# Reading a Nanobody Interface on Dihydropteroate Synthase

The target was bacterial dihydropteroate synthase; the binder was a nanobody (VHH), and each chain is numbered sequentially from its first residue.

Target sequence: MKIGNFKFDLENRTAVVGIVNLTDDSFSGDGIGSDIDKALNLIKLFTDSGVDIIDLGAESTRPKSLYENVIEISENQEIDRVVSVIENLRKISDVPVSIDTRKSKVAHEAVKAGANIINDISMLEYDDEMIEVVKSSSIPYILTHNKPLETNNSVAEQVKIDLIEKIDYLDSNGVDSNKIILDPGFGFNKNYEQNIELHRNLDQICNLGIPVLVGTSRKSFLGEIAGSVSIEEREEISIASVIVCREKGAKLFRVHDAAAVKNLLEFIEKLS

Starting nanobody sequence: EVQLVESGGGLVQAGGSLRLSCVASGISVEKSAIAWYRQPPGNERDWVATIFKKLSSVADSVKGRFTVSRDNAKNTLYLQMNSLEPEDTATYYCWDYRNKIWGQGTLVTVSS

Backbone model:
């Protein structure tokens, strides 16, 4: 798959996607806010470590119903933050950038500034104009499963059914499946048991023949495994989740400690 | 008008095989995501298989026994069912994802 100026052999190799969070209200402890120098320094740490892709986002995905102090920024503030980072980054690096946004205008402006992937966790359900940005940009799109599960199928089966429906929708709008990366949506509209079942049966999704991206890093359901664990303790479990998902056939791993995960996966791939 | 017409159902002994057909009109099976579902007596419809271009997938309960395929020239979808078991007894339906259209169904009865 071509992403920016790079060609990724996702049949035979994995890619690490390093999270760069520009929000002010990170509950995972990773929010940088609008500090461009901190963002560029983190990106440099990732690229120096061999991290393949940078996932950049400025919108909090925390449920407002559960958190009384969630600070929401305007669409224009979101654009200003992501575009400023991308424009400054492009002065010094061509590293692939994935833009994490549900908003078509943010995605459009980020692509104009040099983003190479659209990462939309809403399954095209948030912004009706997103499909036109995906179509016109001709860059890869991450299709994330993020809807309530129907109960008459297994978790993996229902995720496949729902993803295929959106793959068909994208195709009918001129977006071919060779531009799609699938994300099974760990932690999105899924309870603890459903996330565990999805891990166990992830191979069913990977066997669709479209590259699968996994984003389990520091998610709250990981904290339920041994009662409740801190965000730091979730990091260890996040790495275990990455290894399990890799063995099931996942190819891209969206993680916070991307330098460490890249080193670990390089070691594992040498042993295979 | 979009229509899906299933056929090939019938009575078969356990361990036997059947091939179901789903003839489409108003859509192209080459360019469309189409699924097989089944409804056992007194139960909800369960997903069985989907085909879309190069992509195909089957439910775990029928993996290794059922195969989905198509003939683009005849605009027809097939479900090849091998090693049939009594629990495979159901009315089998085609489903078109885009138009949300069901066929009329074809009954498969597997006797012990």
């Amino acid at each position: 798959m071509k992403i920016g100026n790079f060609k990724f052999d996702l049949e035979n190799r994995t890619a690490v996607v390093g999270i760069v969070n520009l929000t002010d209200d990170s509950f995972s402890g990773d929010g940088i806010g609008s500090d461009i120098d901190k963002a560029l320094n983190l990106i440099k740490l990732f690229t120096d470590s061999g991290v393949d892709i940078i996932d950049l986002g400025a919108e909090s995905t925390r449920p407002k119903s559960l958190y009384e102090n969630v600070i929401e920024i305007s669409e224009n503030q979101e654009i200003d933050r992501v575009v400023s980072v991308i424009e400054n980054l492009r002065k010094i690096s061509d590293v692939p950038v994935s833009i994490d946004t549900r908003k078509s205008k943010v995605a459009h402006e980020a692509v104009k500034a040099g983003a190479n992937i659209i990462n939309d966790i809403s399954m095209l359900e948030y912004d009706d104009e997103m499909i036109e940005v995906v179509k016109s940009s001709s860059i890869p799109y991450i299709l994330t499963h993020n809807k309530p599960l129907e109960t008459n199928n297994s978790v993996a089966e229902q995720v496949k059914i729902d993803l295929i429906e959106k793959i068909d929708y994208l195709d009918s709008n001129g977006v071919d499946s060779n531009k799609i990366i699938l994300d099974p949506g760990f932690g999105f509209n899924k309870n603890y048991e459903q996330n565990i079942e999805l891990h166990r049966n992830l191979d069913q999704i990977c066997n669709l023949g479209i590259p699968v991206l996994v984003g389990t890093s520091r998610k709250s359901f990981l904290g339920e495994i041994a009662g409740s664990v801190s965000i730091e303790e979730r990091e260890e479990i996040s790495i275990a989740s990455v290894i399990v998902c890799r063995e099931k056939g996942a190819k891209l791993f969206r993680v916070h400690d991307a330098a460490a995960v890249k080193n670990l996966l390089e070691f594992i791939e040498k042993l295979s | 008008e979009v229509q899906l017409v299933e056929s090939g159902g019938g009575l078969v002994q356990a361990g036997g095989s059947l091939r179901l057909s789903c003839v489409a009109s108003g859509i192209s099976v080459e360019k469309s995501a189409i699924a097989w579902y089944r409804q056992p007596p007194g139960n909800e419809r369960d997903w069985v298989a989907t085909i879309f271009k190069k992509l195909s997938s089957v439910a775990d309960s029928v993996k290794g026994r059922f195969t989905v395929s198509r003939d683009n020239a005849k605009n027809t979808l097939y479900l090849q069912m091998n090693s049939l078991e009594p629990e495979d007894t159901a009315t089998y339906y085609c489903w078109d994802y885009r138009n949300k259209i069901w066929g009329q169904g074809t009954l498969v009865t597997v006797s012990s």

Everything below, structures and binding outcomes alike, came from computation: none of these nanobodies was made or tested in the laboratory.

## CDR2 position 52 and CDR3 position 98

The first step made the change F52H, in CDR2 of the nanobody. It was predicted to be severely damaging. In the parent sequence, F52 packed against I167, D168 and D171 on a helix of the target. With histidine there, the model could not settle on a way for the nanobody to sit, so no new contacts can be read. A likely reason is that histidine is smaller and more polar than phenylalanine, and so a poorer partner for I167. The parent sequence stayed as it was.

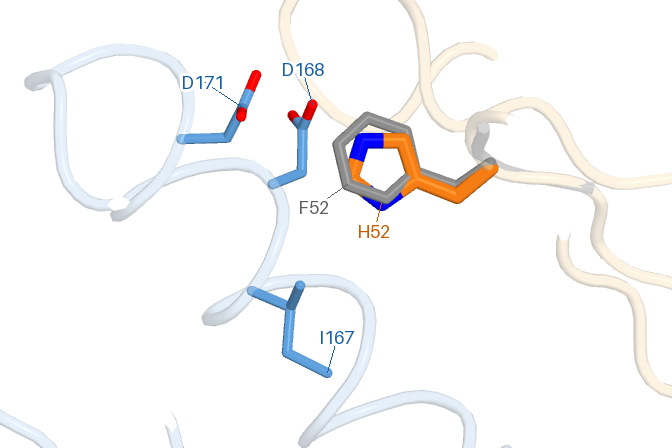
F52H, with the old side chain in gray, the new one in orange and target residues I167, D168 and D171 in blue; the variant is laid onto the earlier design's pose. Dashes in these pictures mark polar contacts in a single prediction; some don't hold up in repeat predictions, and the text doesn't count them.

The next step moved to CDR3 with the change R98Q. Predicted affinity fell sharply. R98 of the parent sequence formed a salt bridge with the target's D168 and also packed against S172. Glutamine is polar but carries no charge, so it could not have replaced that salt bridge, which probably accounts for much of the loss. Once more the predicted placement of the nanobody was unreliable, and the change was not kept.

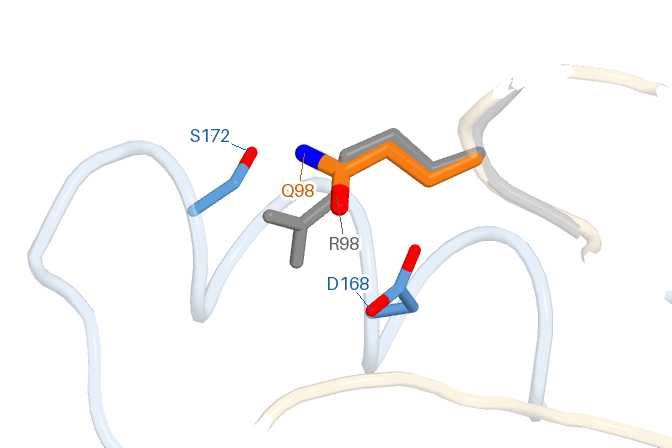
R98Q laid onto the earlier design's pose, with target residues D168 and S172.

Position 52 came up again with the change F52Y, a far more conservative swap. It too was predicted to destabilize the complex greatly. Tyrosine keeps the aromatic ring that F52 placed against I167, D168 and D171, and adds a hydroxyl group. The model again gave no dependable pose. Aromaticity alone was evidently not enough; taken with F52H, the result suggests that added polarity was poorly suited to this spot. The parent sequence was still the starting design.

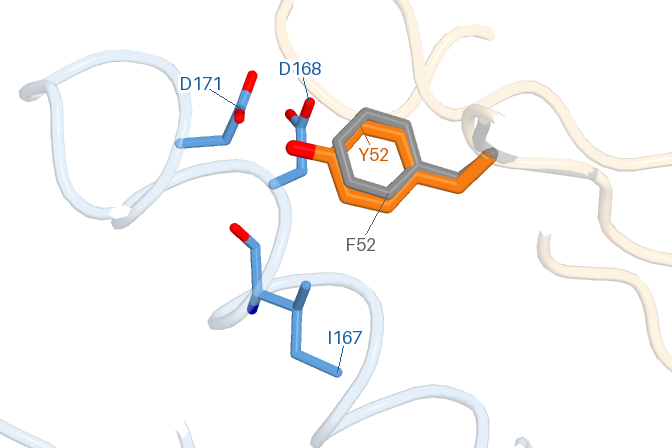
F52Y laid onto the earlier design's pose, with target residues I167, D168 and D171.

## The CDR2 edge and the CDR3 aromatic

The following step made the change L55I, also in CDR2. Predicted affinity rose, by a clear margin. L55 had packed against the target's I164 and L208. I55 made only light contact with those two residues, and equally light contact with I167 and I210. Leucine and isoleucine are equally greasy and the same size, differing only in where the side chain branches. The contacts do not explain the gain, since they became looser, not tighter. L55I was carried forward into the parent sequence.

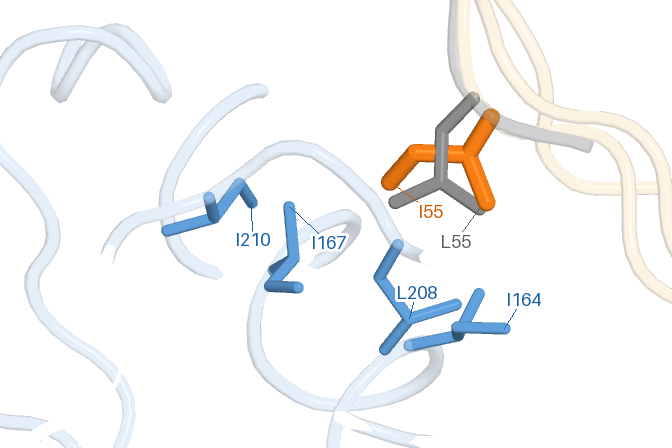
L55I, with target residues I164, I167, L208 and I210.

Next came Y97L in CDR3. This change was predicted to be highly damaging. Y97 had packed against I164 and E165 on the target helix. Leucine is nonpolar and could in principle suit I164, but it has neither the aromatic ring nor the hydroxyl of tyrosine, and losing them may have weakened the contact. No trustworthy pose emerged for the variant, and the parent sequence kept its tyrosine.

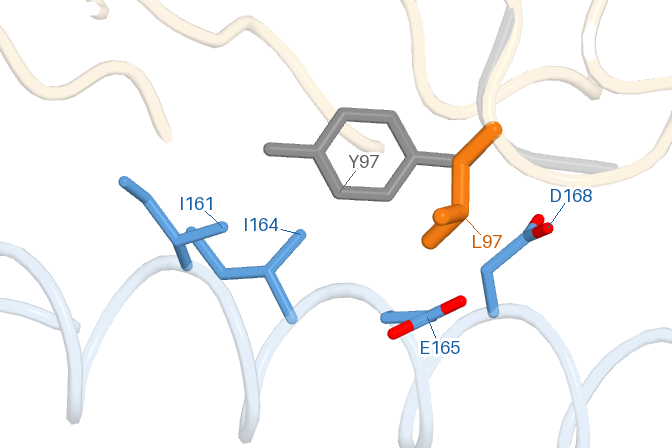
Y97L laid onto the earlier design's pose, with target residues I161, I164, E165 and D168.

F52H was then tried again, this time in a parent sequence that carried I55. The predicted affinity dropped steeply, just as before. F52 still packed against I167, D168 and D171, and the histidine variant still had no well-defined placement. The new neighbor at position 55 had not made room for a smaller, more polar ring. The change was dropped.

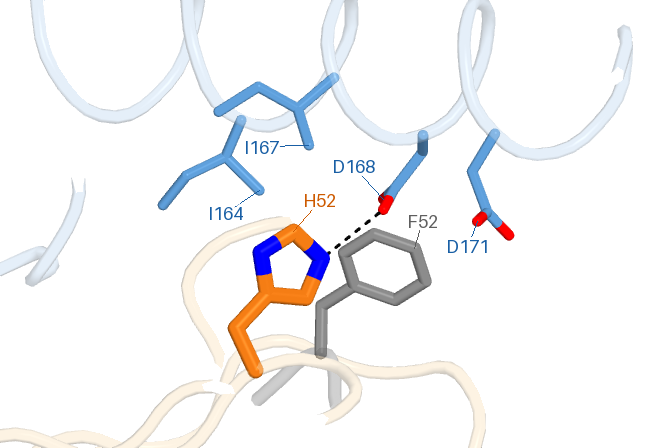
F52H in the parent sequence carrying I55, with target residues I164, I167, D168 and D171.

## CDR1 position 28 and CDR3 position 98

The next step made the change S28A in CDR1. It was predicted to be tolerated, with affinity essentially unchanged. Neither S28 nor A28 had a lasting contact with the target, so a neutral result is what one would expect from a residue outside the interface. Elsewhere, the nanobody's K53 gained a salt bridge with the target's D176, yet this brought no visible benefit. With nothing gained overall, the parent sequence kept S28.

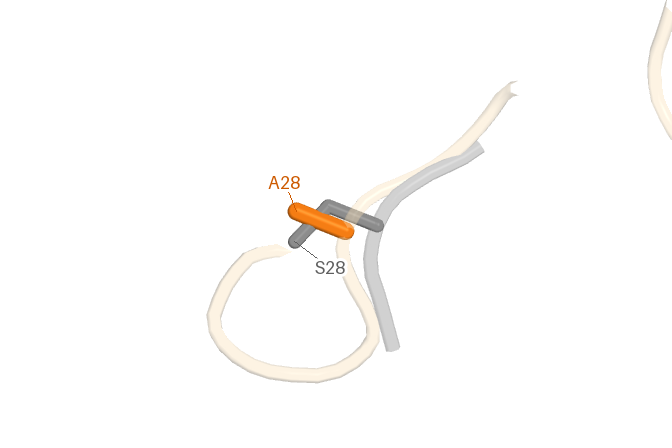
S28A, where no target residue lies close enough to be drawn.

Position 98 was revisited with the change R98P. The complex was predicted to be strongly destabilized. R98 still held its salt bridge with D168 and its packing against S172. Proline, like glutamine, has no positive charge to offer D168, and that shared lack is the simplest reading of both results. Proline also restricts the backbone, which may have added to the harm. The variant had no reliable pose, and arginine stayed.

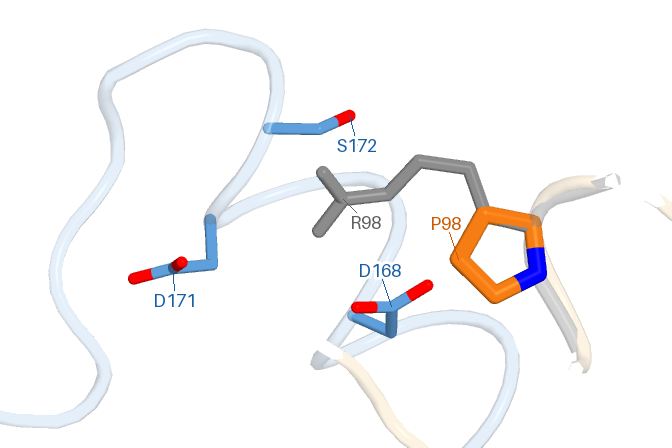
R98P laid onto the earlier design's pose, with target residues D168, D171 and S172.

## CDR2 position 57

The next step made the change S57A in CDR2. Predicted affinity rose by a large margin. S57 had formed a hydrogen bond to the target's K160. A57 gave that up and only grazed K160, I164 and L208. At the same time, the backbone of A33, in CDR1 of the nanobody, gained a hydrogen bond to D168. A nonpolar side chain may simply suit the surroundings of I164 and L208 better than a serine does, though the new bond at A33 could also have contributed. S57A joined L55I in the parent sequence.

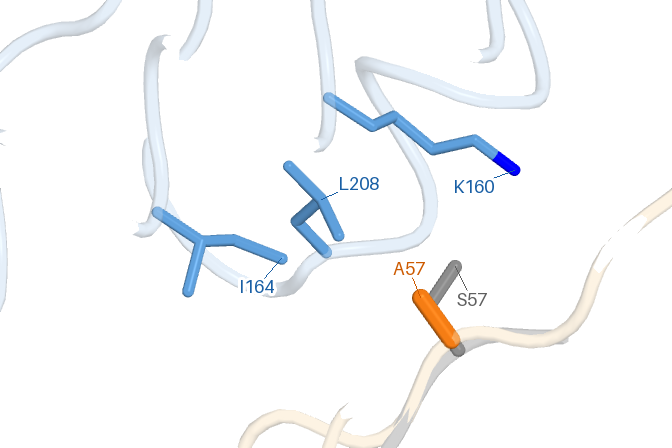
S57A, with target residues K160, I164 and L208.

## CDR1 beside D168

Attention then passed to that CDR1 residue with the change A33R. It was predicted to be very damaging. In the parent sequence, A33 packed against D168 and held it with a backbone hydrogen bond. Arginine's positive charge might look attractive beside an aspartate, but its side chain is much larger than alanine's, and crowding is the probable problem. The model found no convincing placement for this variant, and A33 was retained.

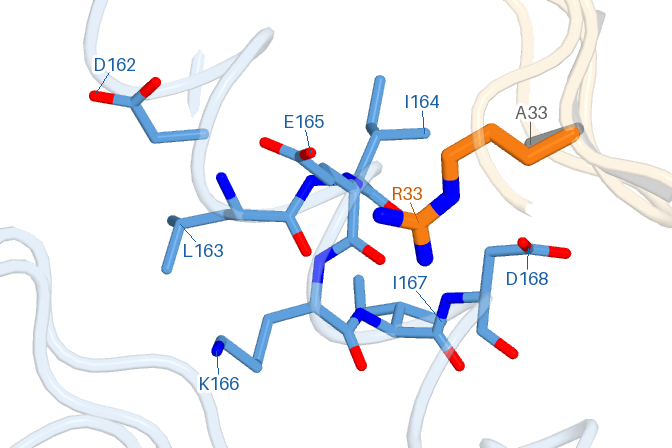
A33R laid onto the earlier design's pose, with target residues D162, L163, I164, E165, K166, I167 and D168.

The change S32A followed, one residue away. Predicted affinity fell heavily. S32 had made only slight contact with D168, and A32 had no stable contact with the target at all. The predicted pose of the nanobody also shifted. Losing so light a touch does not account for so large a fall, and the contacts do not show why the pose moved. The parent sequence was unchanged.

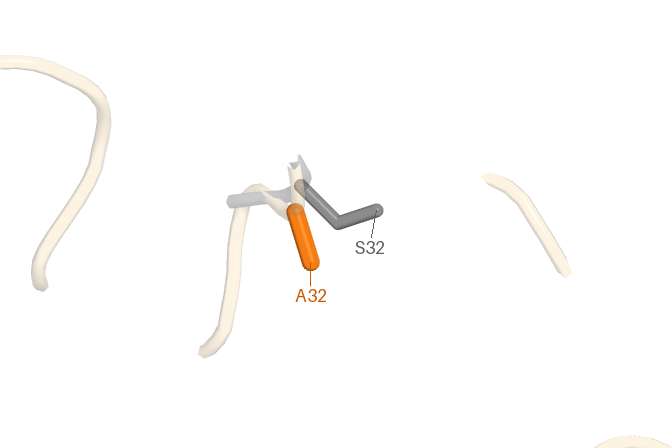
S32A, with the old binder laid onto the new pose; no target residue lies close enough to be drawn.

## CDR2 positions 52 and 57

F52H was tried once more, now with both I55 and A57 in the parent sequence. It was again predicted to be severely damaging. F52 had kept its packing against I167, D168 and D171, and histidine again left the model without a clear pose. The preference for phenylalanine over histidine therefore held in three different parent sequences. F52 remained.

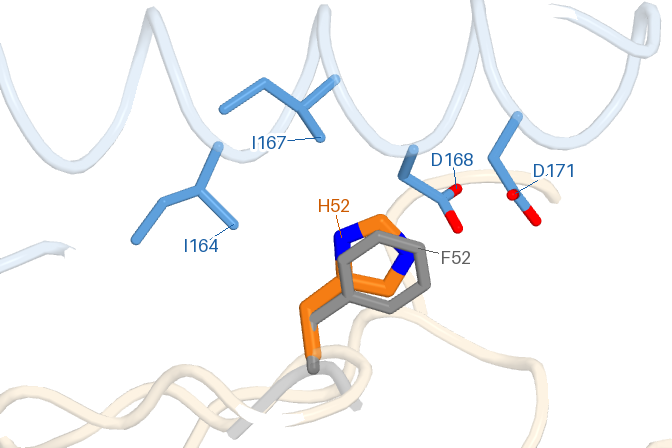
F52H in the parent sequence carrying I55 and A57, laid onto the earlier design's pose, with target residues I164, I167, D168 and D171.

The next step returned to position 57 with the change A57I. It was predicted to be advantageous, by a clear margin. Where A57 had merely brushed K160, I164 and L208, I57 packed against K160 and I164. The larger nonpolar side chain probably filled space that alanine had left open. There were exchanges elsewhere: D46 of the nanobody gained a hydrogen bond to N152, while I55 lost its packing against I164 and D60 its hydrogen bond to Q204. A57I was carried forward.

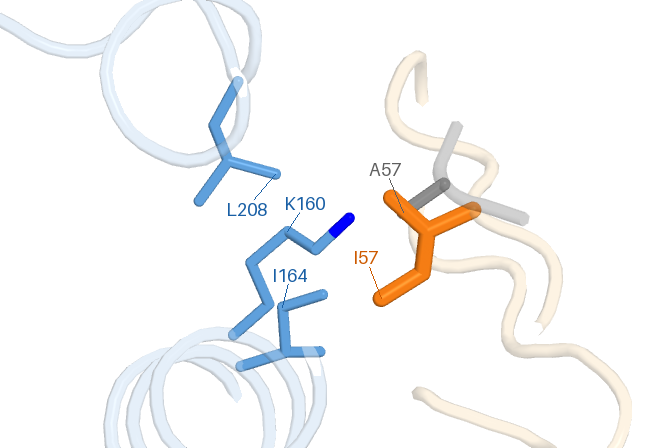
A57I, with target residues K160, I164 and L208.

## CDR3 position 97

The change Y97W came next. Predicted affinity fell, plainly but less drastically than with Y97L. Y97 had packed against I161 and E165; W97 kept E165 but exchanged I161 for Y169. Two other links vanished, the hydrogen bond from D46 to N152 and the salt bridge between K100 of the nanobody and E165. Tryptophan is aromatic but bulkier, and its size may have disturbed these neighbors. The parent sequence kept Y97.

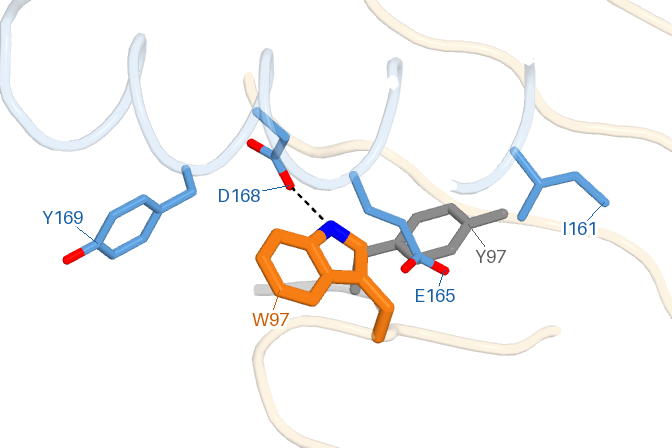
Y97W, with target residues I161, E165, D168 and Y169.

## The whole interface

The best design overall was therefore the parent sequence carrying L55I and S57I, the latter reached by way of alanine. Its predicted affinity was far above that of the starting nanobody.

Final nanobody sequence: EVQLVESGGGLVQAGGSLRLSCVASGISVEKSAIAWYRQPPGNERDWVATIFKKISIVADSVKGRFTVSRDNAKNTLYLQMNSLEPEDTATYYCWDYRNKIWGQGTLVTVSS

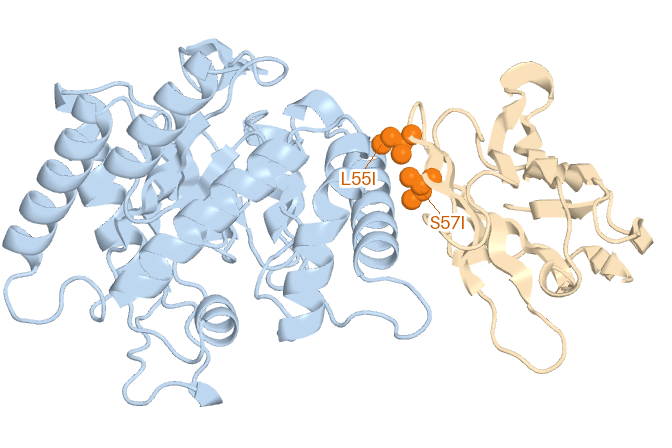
The whole final complex, with the target in pale blue, the binder in pale orange and the side chains that differ from the start shown as orange spheres.

The predictions favored a binder that met this helical surface with a mix of greasy and charged side chains. Position 52 needed phenylalanine, set against I164, I167, D168 and D171; the polar rings of histidine and tyrosine were both poorly received. Position 98 needed arginine for D168, and uncharged replacements were to be avoided. Position 97 favored tyrosine over both the non-aromatic leucine and the bulkier tryptophan.

Position 57 favored nonpolar side chains, with isoleucine ahead of alanine and alanine ahead of serine, even though serine had a hydrogen bond. Position 55 favored isoleucine over leucine, for reasons the contacts left open. Position 33 seemed to call for a small residue beside D168, though only arginine was tried against alanine. S32 was best left alone, while S28 could vary.

K53 and K100 formed salt bridges with D171 and E165, which fits an acidic surface, but neither lysine was itself changed, so their worth remains an inference. The broader lesson was to match each side chain to its immediate neighbors: positive charge for the aspartates, nonpolar bulk where isoleucines lie open, and little added size where the fit is already close.